The target was an ABM domain-containing protein from Bacillales, possibly a single domain of a larger protein. The site addressed by the binder, a nanobody (VHH), was a mostly helical surface.

Target sequence: MMKLQVALFNWLQIHIVSEQRPDDGAAKETVQFFETILKEDHQLTSFEACLDGSDERYVITYWRDEEMSTEVFDREDAERLWQDIEANPKYNE

Starting nanobody: EVQLLESGGGLVQAGDSLRLSCAASGRTSSIGIMGWFRQAPGKEREFVAAINLDDDSTYYADSVKGRFTISRDNAKNTVYLQMNSLKPEDTAIYYCAAKNRYIPPDPEDDGLYKYWGQGTQVTVSS

Computed backbone of the complex, before any changes:
């Protein structure tokens, strides 16, 4: 079973890709795969991500019913997947 | 969604070879890894082999390394498992499975595979 922090990080990475590539159906499906893990394995009821005030980190806010928690990831780490995809034209096939 | 169809299972004698095929259909552009798992009666499902469709990297369980070879058709979403030097302990239902693109590689973790075939029986008699 994937640990919560790992699932949140994987979700964040692909969430960024899907936002930058709205026509990429594979990215959307992979977002949904991790969202299912978050909801079913970790009982999250909602979650969202935004950049912090410095624009250097992503903050994930997530809820388990009314219980709110946060997790923080470096922007460079969170955007690595998107940068790798942009550098490799194979993903546009 | 993706559908996986296995074929090629059967009854063989120890030392024989057998080739399994798995054809993927539907929204196959979302698949990043295809592989094989197997489950013998009363045992946990175990990883056998996988291939990364983006770079052709292959992965094998230690128990089959050197005897089994995973490959794919150049133009098709079909994956093959060539099973040589079969042993009675290879007897199991063999399942084809597929993992979505962009999921980090962990080919042995069956929890990361979204799509599964119905399974094909391989029986190796002594």
């Amino acid at each position: 079973m994937m640990k919560l922090q790992v699932a949140l990080f994987n979700w964040l990475q692909i969430h960024i890709v899907s936002e930058q590539r709205p026509d990429d159906g594979a990215a959307k499906e992979t977002v949904q795969f991790f969202e299912t893990i978050l909801k079913e394995d970790h009982q999250l009821t909602s979650f969202e991500a935004c950049l912090d005030g410095s624009d250097e980190r992503y903050v994930i806010t997530y809820w388990r019913d009314e219980e709110m928690s946060t997790e923080v990831f470096d922007r460079e780490d969170a955007e690595r997947l998107w940068q790798d995809i942009e550098a490799n034209p194979k993903y546009n096939e | 969604e993706v559908q996986l169809l296995e074929s090629g299972g059967g009854l063989v004698q120890a030392g024989d070879s057998l080739r399994l095929s798995c054809a993927a259909s539907g929204r196959t552009s979302s698949i990043g890894i295809m592989g094989w798992f197997r489950q013998a009666p009363g045992k946990e499902r175990e990883f056998v082999a996988a291939i990364n469709l983006d770079d052709d990297s292959t992965y094998y369980a230690d128990s089959v390394k050197g005897r089994f070879t995973i490959s794919r058709d150049n133009a098709k979403n079909t994956v093959y498992l060539q099973m040589n030097s079969l042993k009675p302990e290879d007897t199991a239902i063999y399942y084809c499975a597929a993992k979505n693109r962009y999921i980090p590689p962990d080919p042995e973790d069956d929890g990361l595979y979204k799509y599964w075939g119905q399974g094909t029986q391989v029986t190796v008699s002594s």

The site included the target's hydrophobic V6, I14, A26, A27, F33, F34, I85 and Y91 and its polar N10, E29 and T30, all in helices, along with M2 and D24 in loops. Numbering is sequential along each chain and follows no antibody scheme. All structures and effects described here came from calculation, and none was measured in the laboratory. Each design was compared with the parent, meaning the best design up to that point.

The first design combined Y102L and Y115K in CDR3. Y102 had rested against the target's I14, D24, A26, A27, I85 and Y91 and hydrogen-bonded to D24, while Y115 had only grazed target E29. Predicted affinity decreased, and the nanobody could not be placed reliably. Leucine lacks tyrosine's ring and hydroxyl, a plausible cost, although the two replacements were not separated.

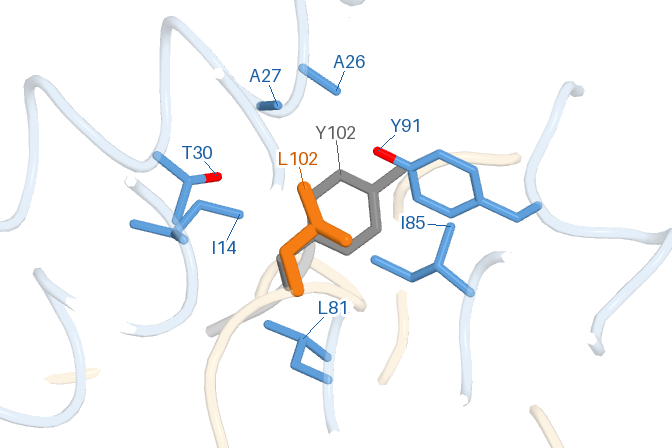
Y102L near target I14, A26, I85 and Y91, with the old side chain gray, the new one orange and target residues blue. Dashes in these pictures mark polar contacts in a single prediction; only those that persist from model to model count as bonds in the text.

S29W enlarged a CDR1 serine that had made marginal contact with target A26. The calculation disfavored it and gave no dependable binding geometry. There may have been too little room for an indole ring at this edge of the interface.

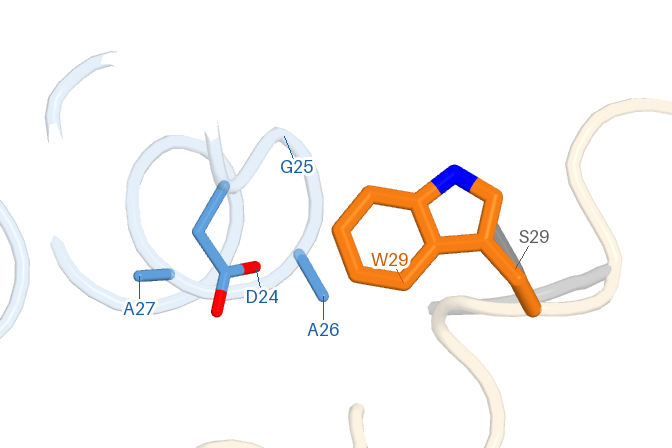
S29W laid onto the parent's pose, beside target D24, G25, A26 and A27.

S30L in CDR1 came with N100K in CDR3. S30 had touched target A26 and hydrogen-bonded to E29, and N100 had brushed target E29, T30 and F33. The pair was predicted to weaken binding, and its contacts were uncertain. Loss of the serine hydroxyl or a poorly accommodated lysine could have been responsible.

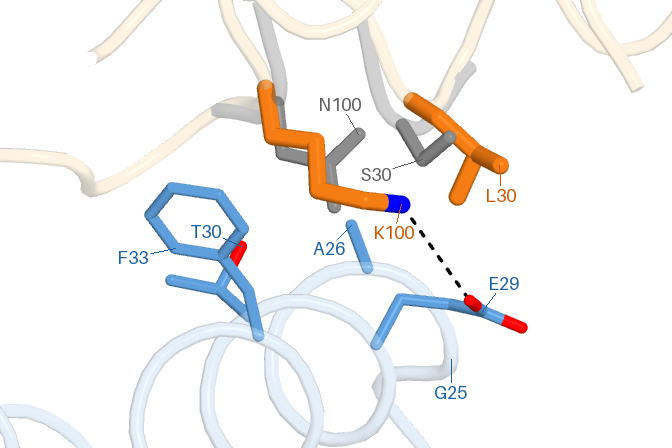
S30L and N100K with target A26, E29, T30 and F33.

D54E lengthened a CDR2 aspartate that had formed a backbone hydrogen bond with target K90. Predicted affinity was about the same, and the parent was kept. No reliable pose emerged, but a similar result seemed reasonable for a replacement that preserved the charge.

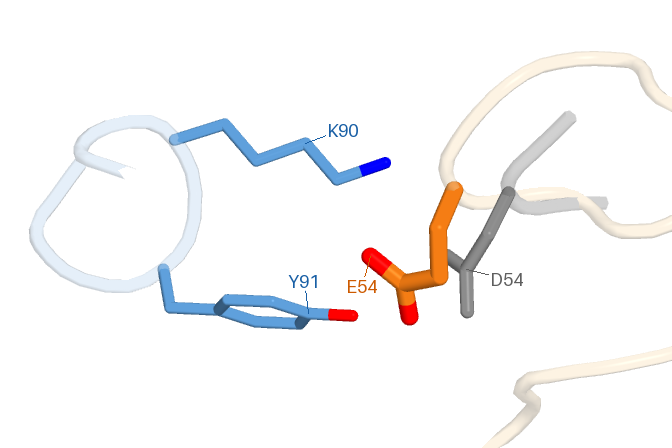
D54E beside target K90 and Y91.

R101W and P104W put two tryptophans into CDR3. R101 had lain against target A26 and Y91, with a backbone hydrogen bond to T30, and P104 had touched target N10. The design was expected to reduce affinity, and its placement was unresolved. The added bulk, or loss of proline's rigidity, may have disturbed the loop.

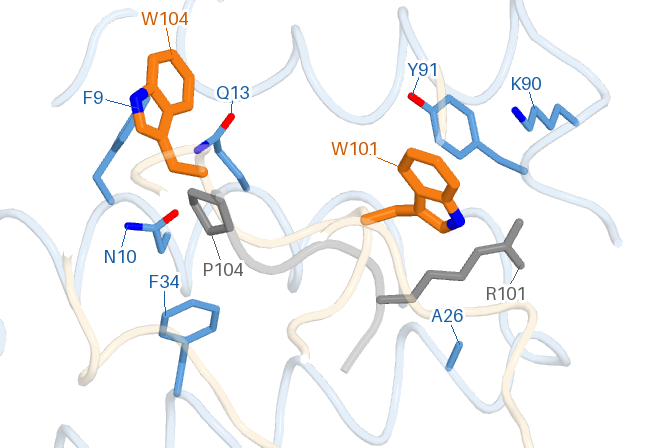
R101W and P104W with target N10, A26, F34 and Y91.

R27P in CDR1 was paired with D54S in CDR2. R27 had formed a salt bridge with target E29, and D54 had its backbone hydrogen bond with target K90. Predicted affinity fell, with no trustworthy model of the complex. Proline cannot make a salt bridge and restricts the backbone, though its share of the effect was not isolated.

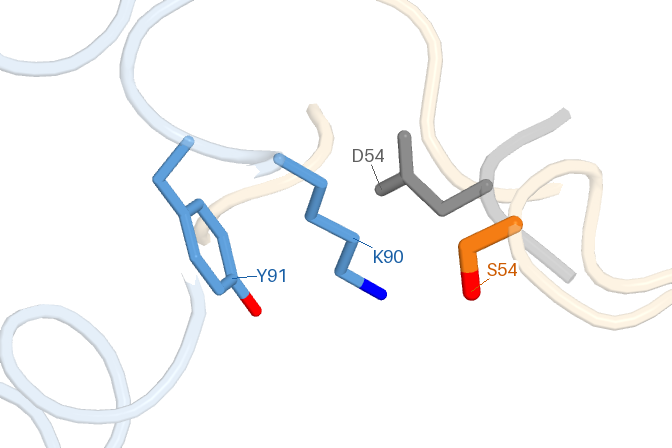
D54S beside target K90 and Y91.

N52I replaced a CDR2 asparagine that had no persistent contact with the target. It was predicted to weaken binding and left the pose undetermined. The interface contacts did not explain this result.

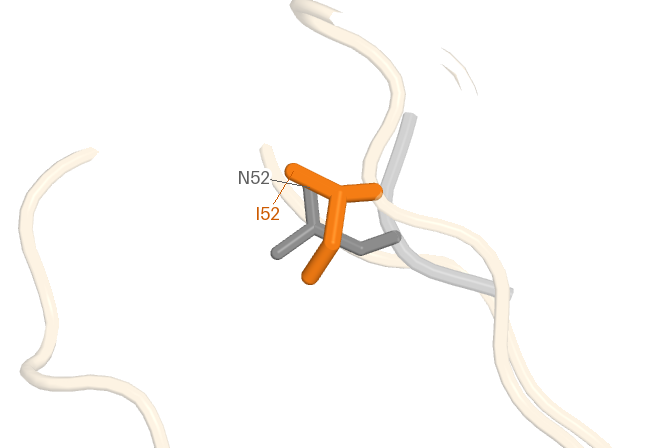
N52I, with no target residue close enough to be drawn.

The next design joined D54S with R101P, altering the CDR2 residue bonded to target K90 and the CDR3 residue that met target A26, T30 and Y91. It was disfavored by the calculation, which settled on no clear arrangement. Proline lacks a backbone amide hydrogen and may have reshaped CDR3, but D54S could also have contributed.

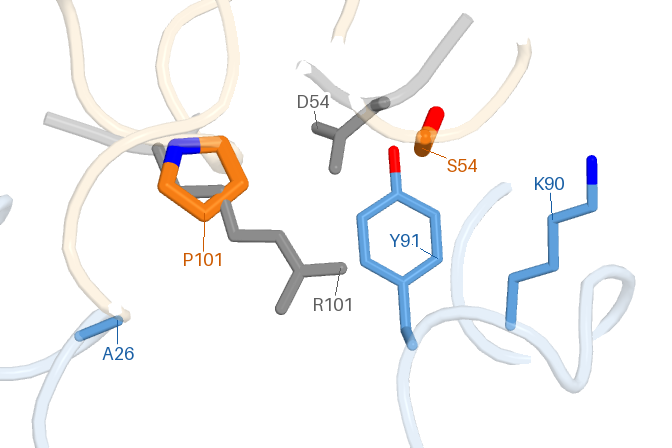
R101P and D54S with target A26, K90 and Y91.

N100L and L112W changed two CDR3 residues in light contact with the target, N100 near its E29, T30 and F33, and L112 near its M2 and F33. Predicted affinity increased, and this design became the parent. L100 now packed against target E29, T30 and F33, while W112 spread over target M2, V6, N10 and F34.

Elsewhere, binder Y102 gained contact with target T30, and binder Y115 hydrogen-bonded to target E29. The backbone bond from R101 to target T30 and the contact of P104 with target N10 were lost. Fuller coverage of a largely hydrophobic surface probably outweighed these losses, although neither replacement was tested alone.

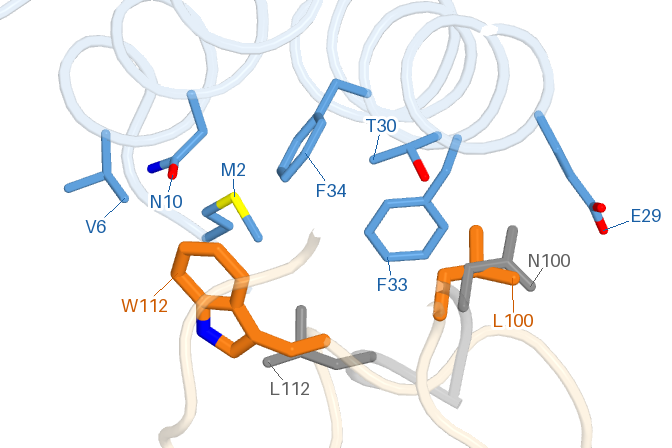
N100L and L112W with target M2, V6, N10, E29, T30, F33 and F34.

D54Y was made in this new parent, where D54 only skimmed target K90. Predicted affinity was essentially unchanged, so the replacement was not carried forward. The tyrosine touched K90 just as lightly, suggesting that the position was too peripheral for a ring to add much.

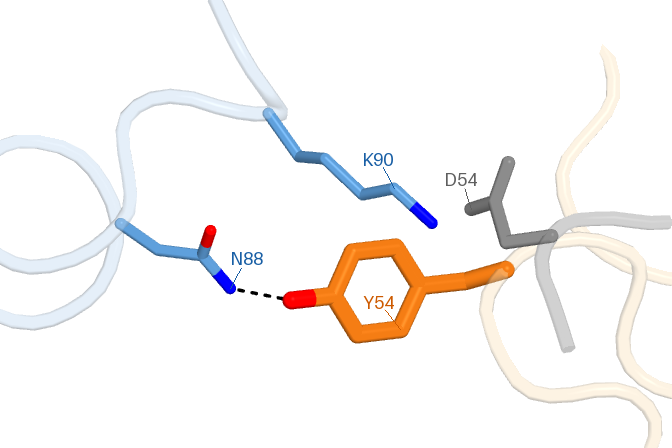
D54Y near target N88 and K90.

Y102V shortened the CDR3 tyrosine that sat among target I14, A26, A27, T30, I85 and Y91 and hydrogen-bonded to D24. Predicted affinity decreased sharply, and no credible pose was found. Valine was probably too small to fill this space, and its side chain could offer D24 no hydrogen bond.

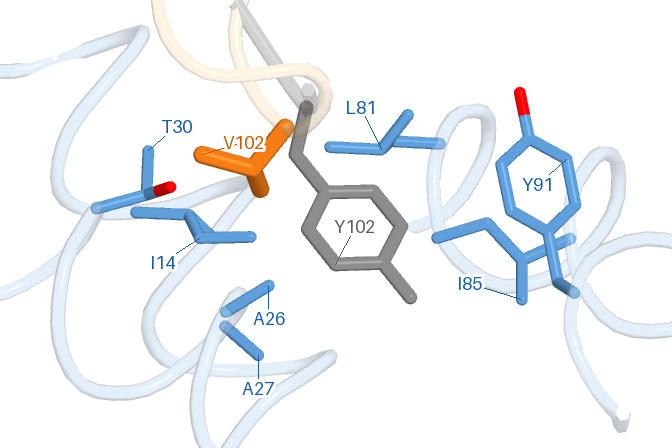
Y102V laid onto the parent's pose, among target I14, A26, A27, T30, I85 and Y91.

L100A trimmed the CDR3 leucine lying against target E29, T30 and F33. It was expected to reduce affinity greatly. The new contacts could not be established, but this single replacement suggested that the parent depended on the leucine's nonpolar bulk.

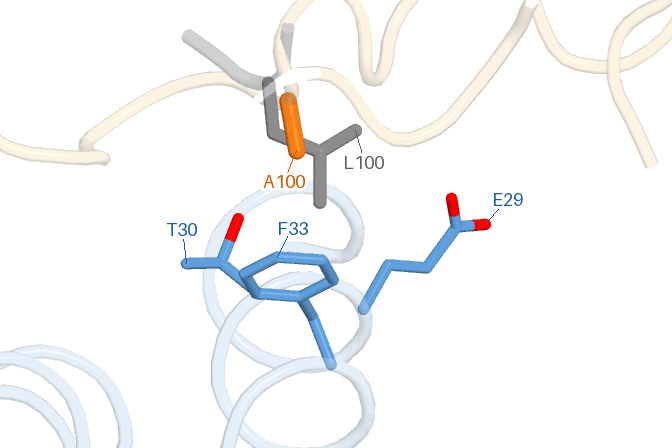
L100A facing target E29, T30 and F33.

Y102R and Y113T replaced two CDR3 tyrosines, the first nestled between target D24 and the hydrophobic residues around I14 and I85, the second barely reaching target F33. The calculation strongly disfavored the design and could not position it with confidence. A charge in the mostly nonpolar surroundings of position 102 was a likely cause, while the part played by Y113T remained unknown.

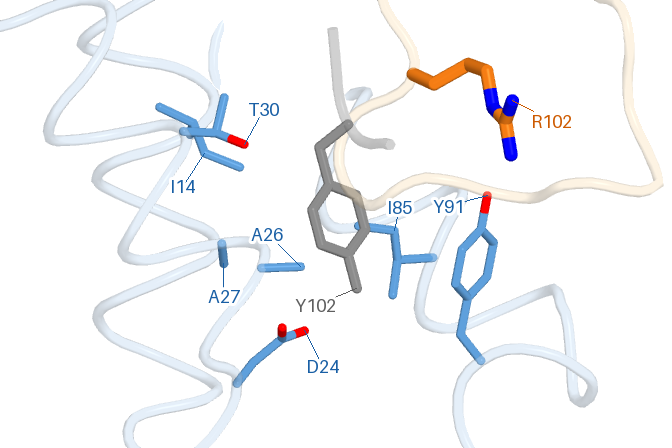
Y102R among target I14, D24, A26, I85 and Y91.

S30G in CDR1 was combined with Y102L in CDR3. S30 had hydrogen-bonded to target E29, and Y102 had bonded to target D24 while filling the space beside A26, I85 and Y91. The pair was predicted to weaken binding markedly, and no reliable complex resulted. Both hydroxyls were removed along with the aromatic ring, so polar and nonpolar contacts may have suffered together.

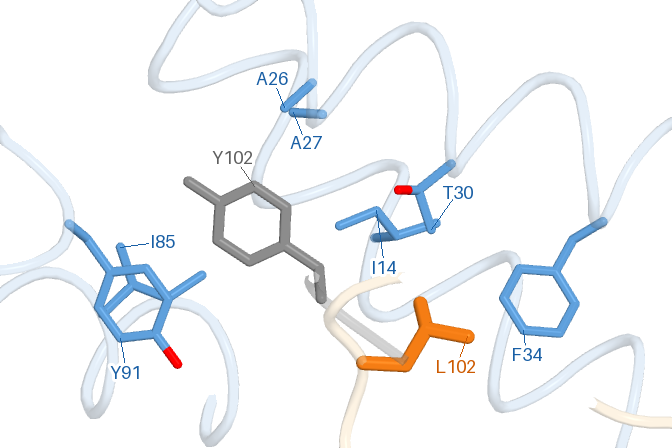
Y102L among target I14, A26, T30, F34, I85 and Y91.

R101F replaced a CDR3 arginine that, in this parent, hydrogen-bonded to the backbone of target K90. Predicted affinity decreased. The phenylalanine settled against target Y91, but that aromatic contact apparently did not make up for the lost polar interaction.

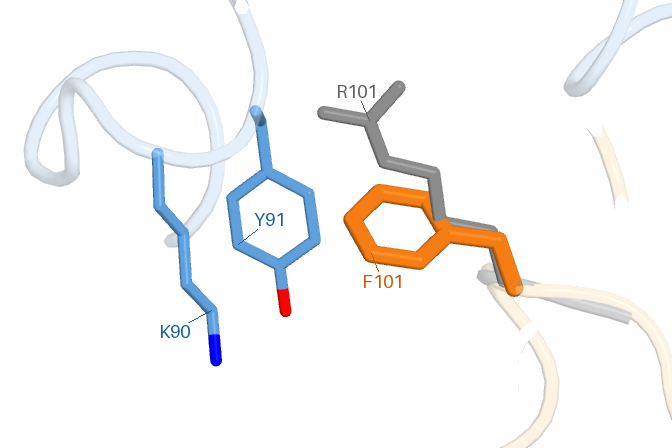
R101F beside target K90 and Y91.

D54H and Y102W changed the CDR2 residue at the fringe of target K90 and the CDR3 tyrosine bonded to target D24. The design was expected to reduce affinity substantially, and its binding mode was unclear. Tryptophan is aromatic but wider than tyrosine and has no hydroxyl. It was the likelier cause, since single replacements at position 54 had been neutral, though histidine was not tried alone.

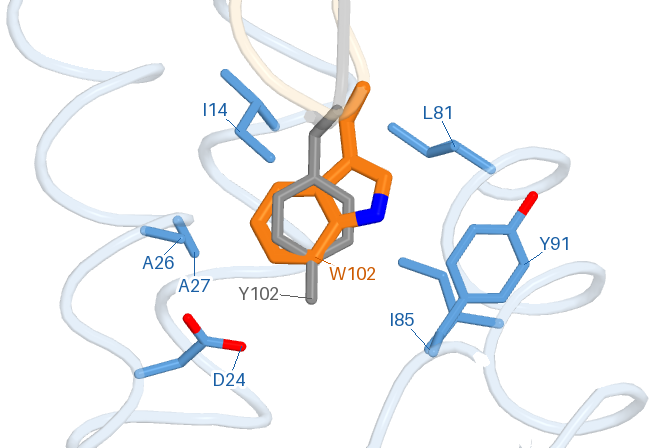
Y102W among target I14, D24, A27, L81, I85 and Y91.

L100R put a positive charge where the CDR3 leucine had covered target E29, T30 and F33. Predicted affinity dropped steeply, with no well-defined pose. Although arginine could in principle pair with E29, this result and that of L100A suggested a need for a medium-sized hydrophobic side chain.

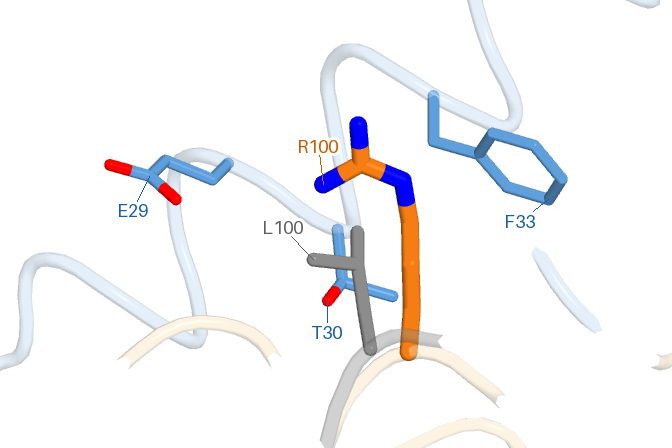
L100R facing target E29, T30 and F33.

K114R exchanged one basic CDR3 residue for another. The lysine had formed a salt bridge with target E29 and leaned on F33. The replacement was expected to enhance affinity greatly, and the design became the parent. R114 kept the F33 contact without the salt bridge. Binder R101 regained its contact with target A26 and its backbone hydrogen bond to T30, while binder Y102 lost its contact with T30. Arginine's flat guanidinium group may have suited the aromatic ring or helped the loop settle, but the contacts did not fully explain so large a gain.

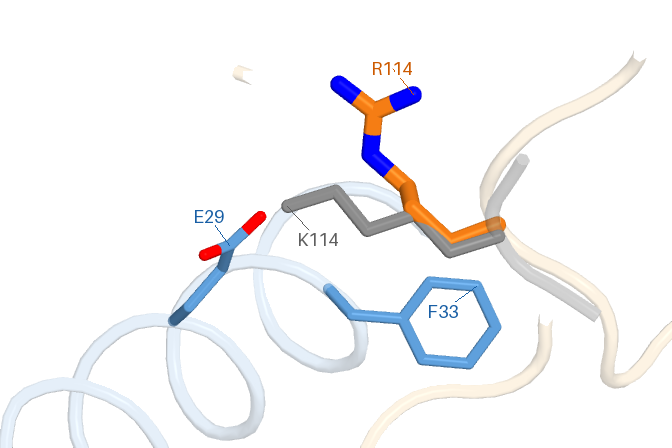
K114R beside target E29 and F33.

D54E in CDR2 was then paired with W112F in CDR3. D54 had no lasting target contact in this parent, whereas W112 covered target M2, V6, N10 and F34. The design was predicted to weaken binding and was set aside. F112 retained target M2 and F34 but no longer reached V6 or N10, and E54 just grazed target K90. Binder R101 traded its backbone bond with target T30 for a hydrogen bond to the backbone of K90. The smaller ring was the more probable cause, as D54E alone had been neutral in the starting nanobody.

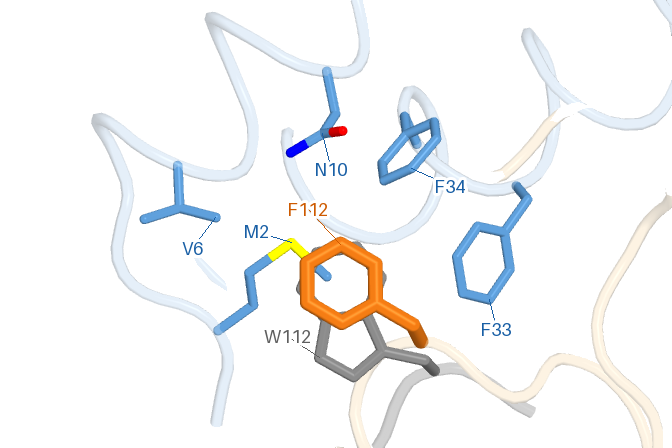
W112F with target M2, V6, N10, F33 and F34.

The best design overall carried N100L, L112W and K114R. Its predicted affinity was far higher than that of the starting nanobody, and its interface was modelled with moderate confidence.

Final nanobody: EVQLLESGGGLVQAGDSLRLSCAASGRTSSIGIMGWFRQAPGKEREFVAAINLDDDSTYYADSVKGRFTISRDNAKNTVYLQMNSLKPEDTAIYYCAAKLRYIPPDPEDDGWYRYWGQGTQVTVSS

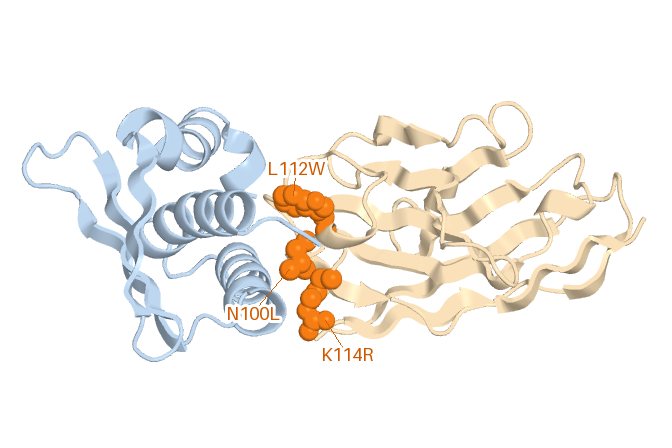
The final complex, with the target pale blue, the binder pale orange and the side chains that differ from the start as orange spheres.

Against this target, the predictions favored an interface carried mainly by CDR3. They preferred tyrosine at binder position 102, packed among target I14, A26, A27, I85 and Y91 and hydrogen-bonded to D24. They also favored hydrophobic cover around target F33 and F34, supplied by leucine at 100, the unchanged isoleucine at 103, and a tryptophan at 112 large enough to reach target V6 and N10. Arginine was preferred to lysine at 114, against target F33, and to phenylalanine at 101. Binder S30 and Y115 provided hydrogen bonds to target E29.

The calculation disfavored every design that replaced Y102 or R101, as well as alanine or arginine at 100, tryptophan at 29, isoleucine at 52 and both designs that introduced a proline. Some of those replacements were tested only in pairs, which leaves their individual costs uncertain. Changes at binder position 54, on the rim of the interface, offered no predicted benefit.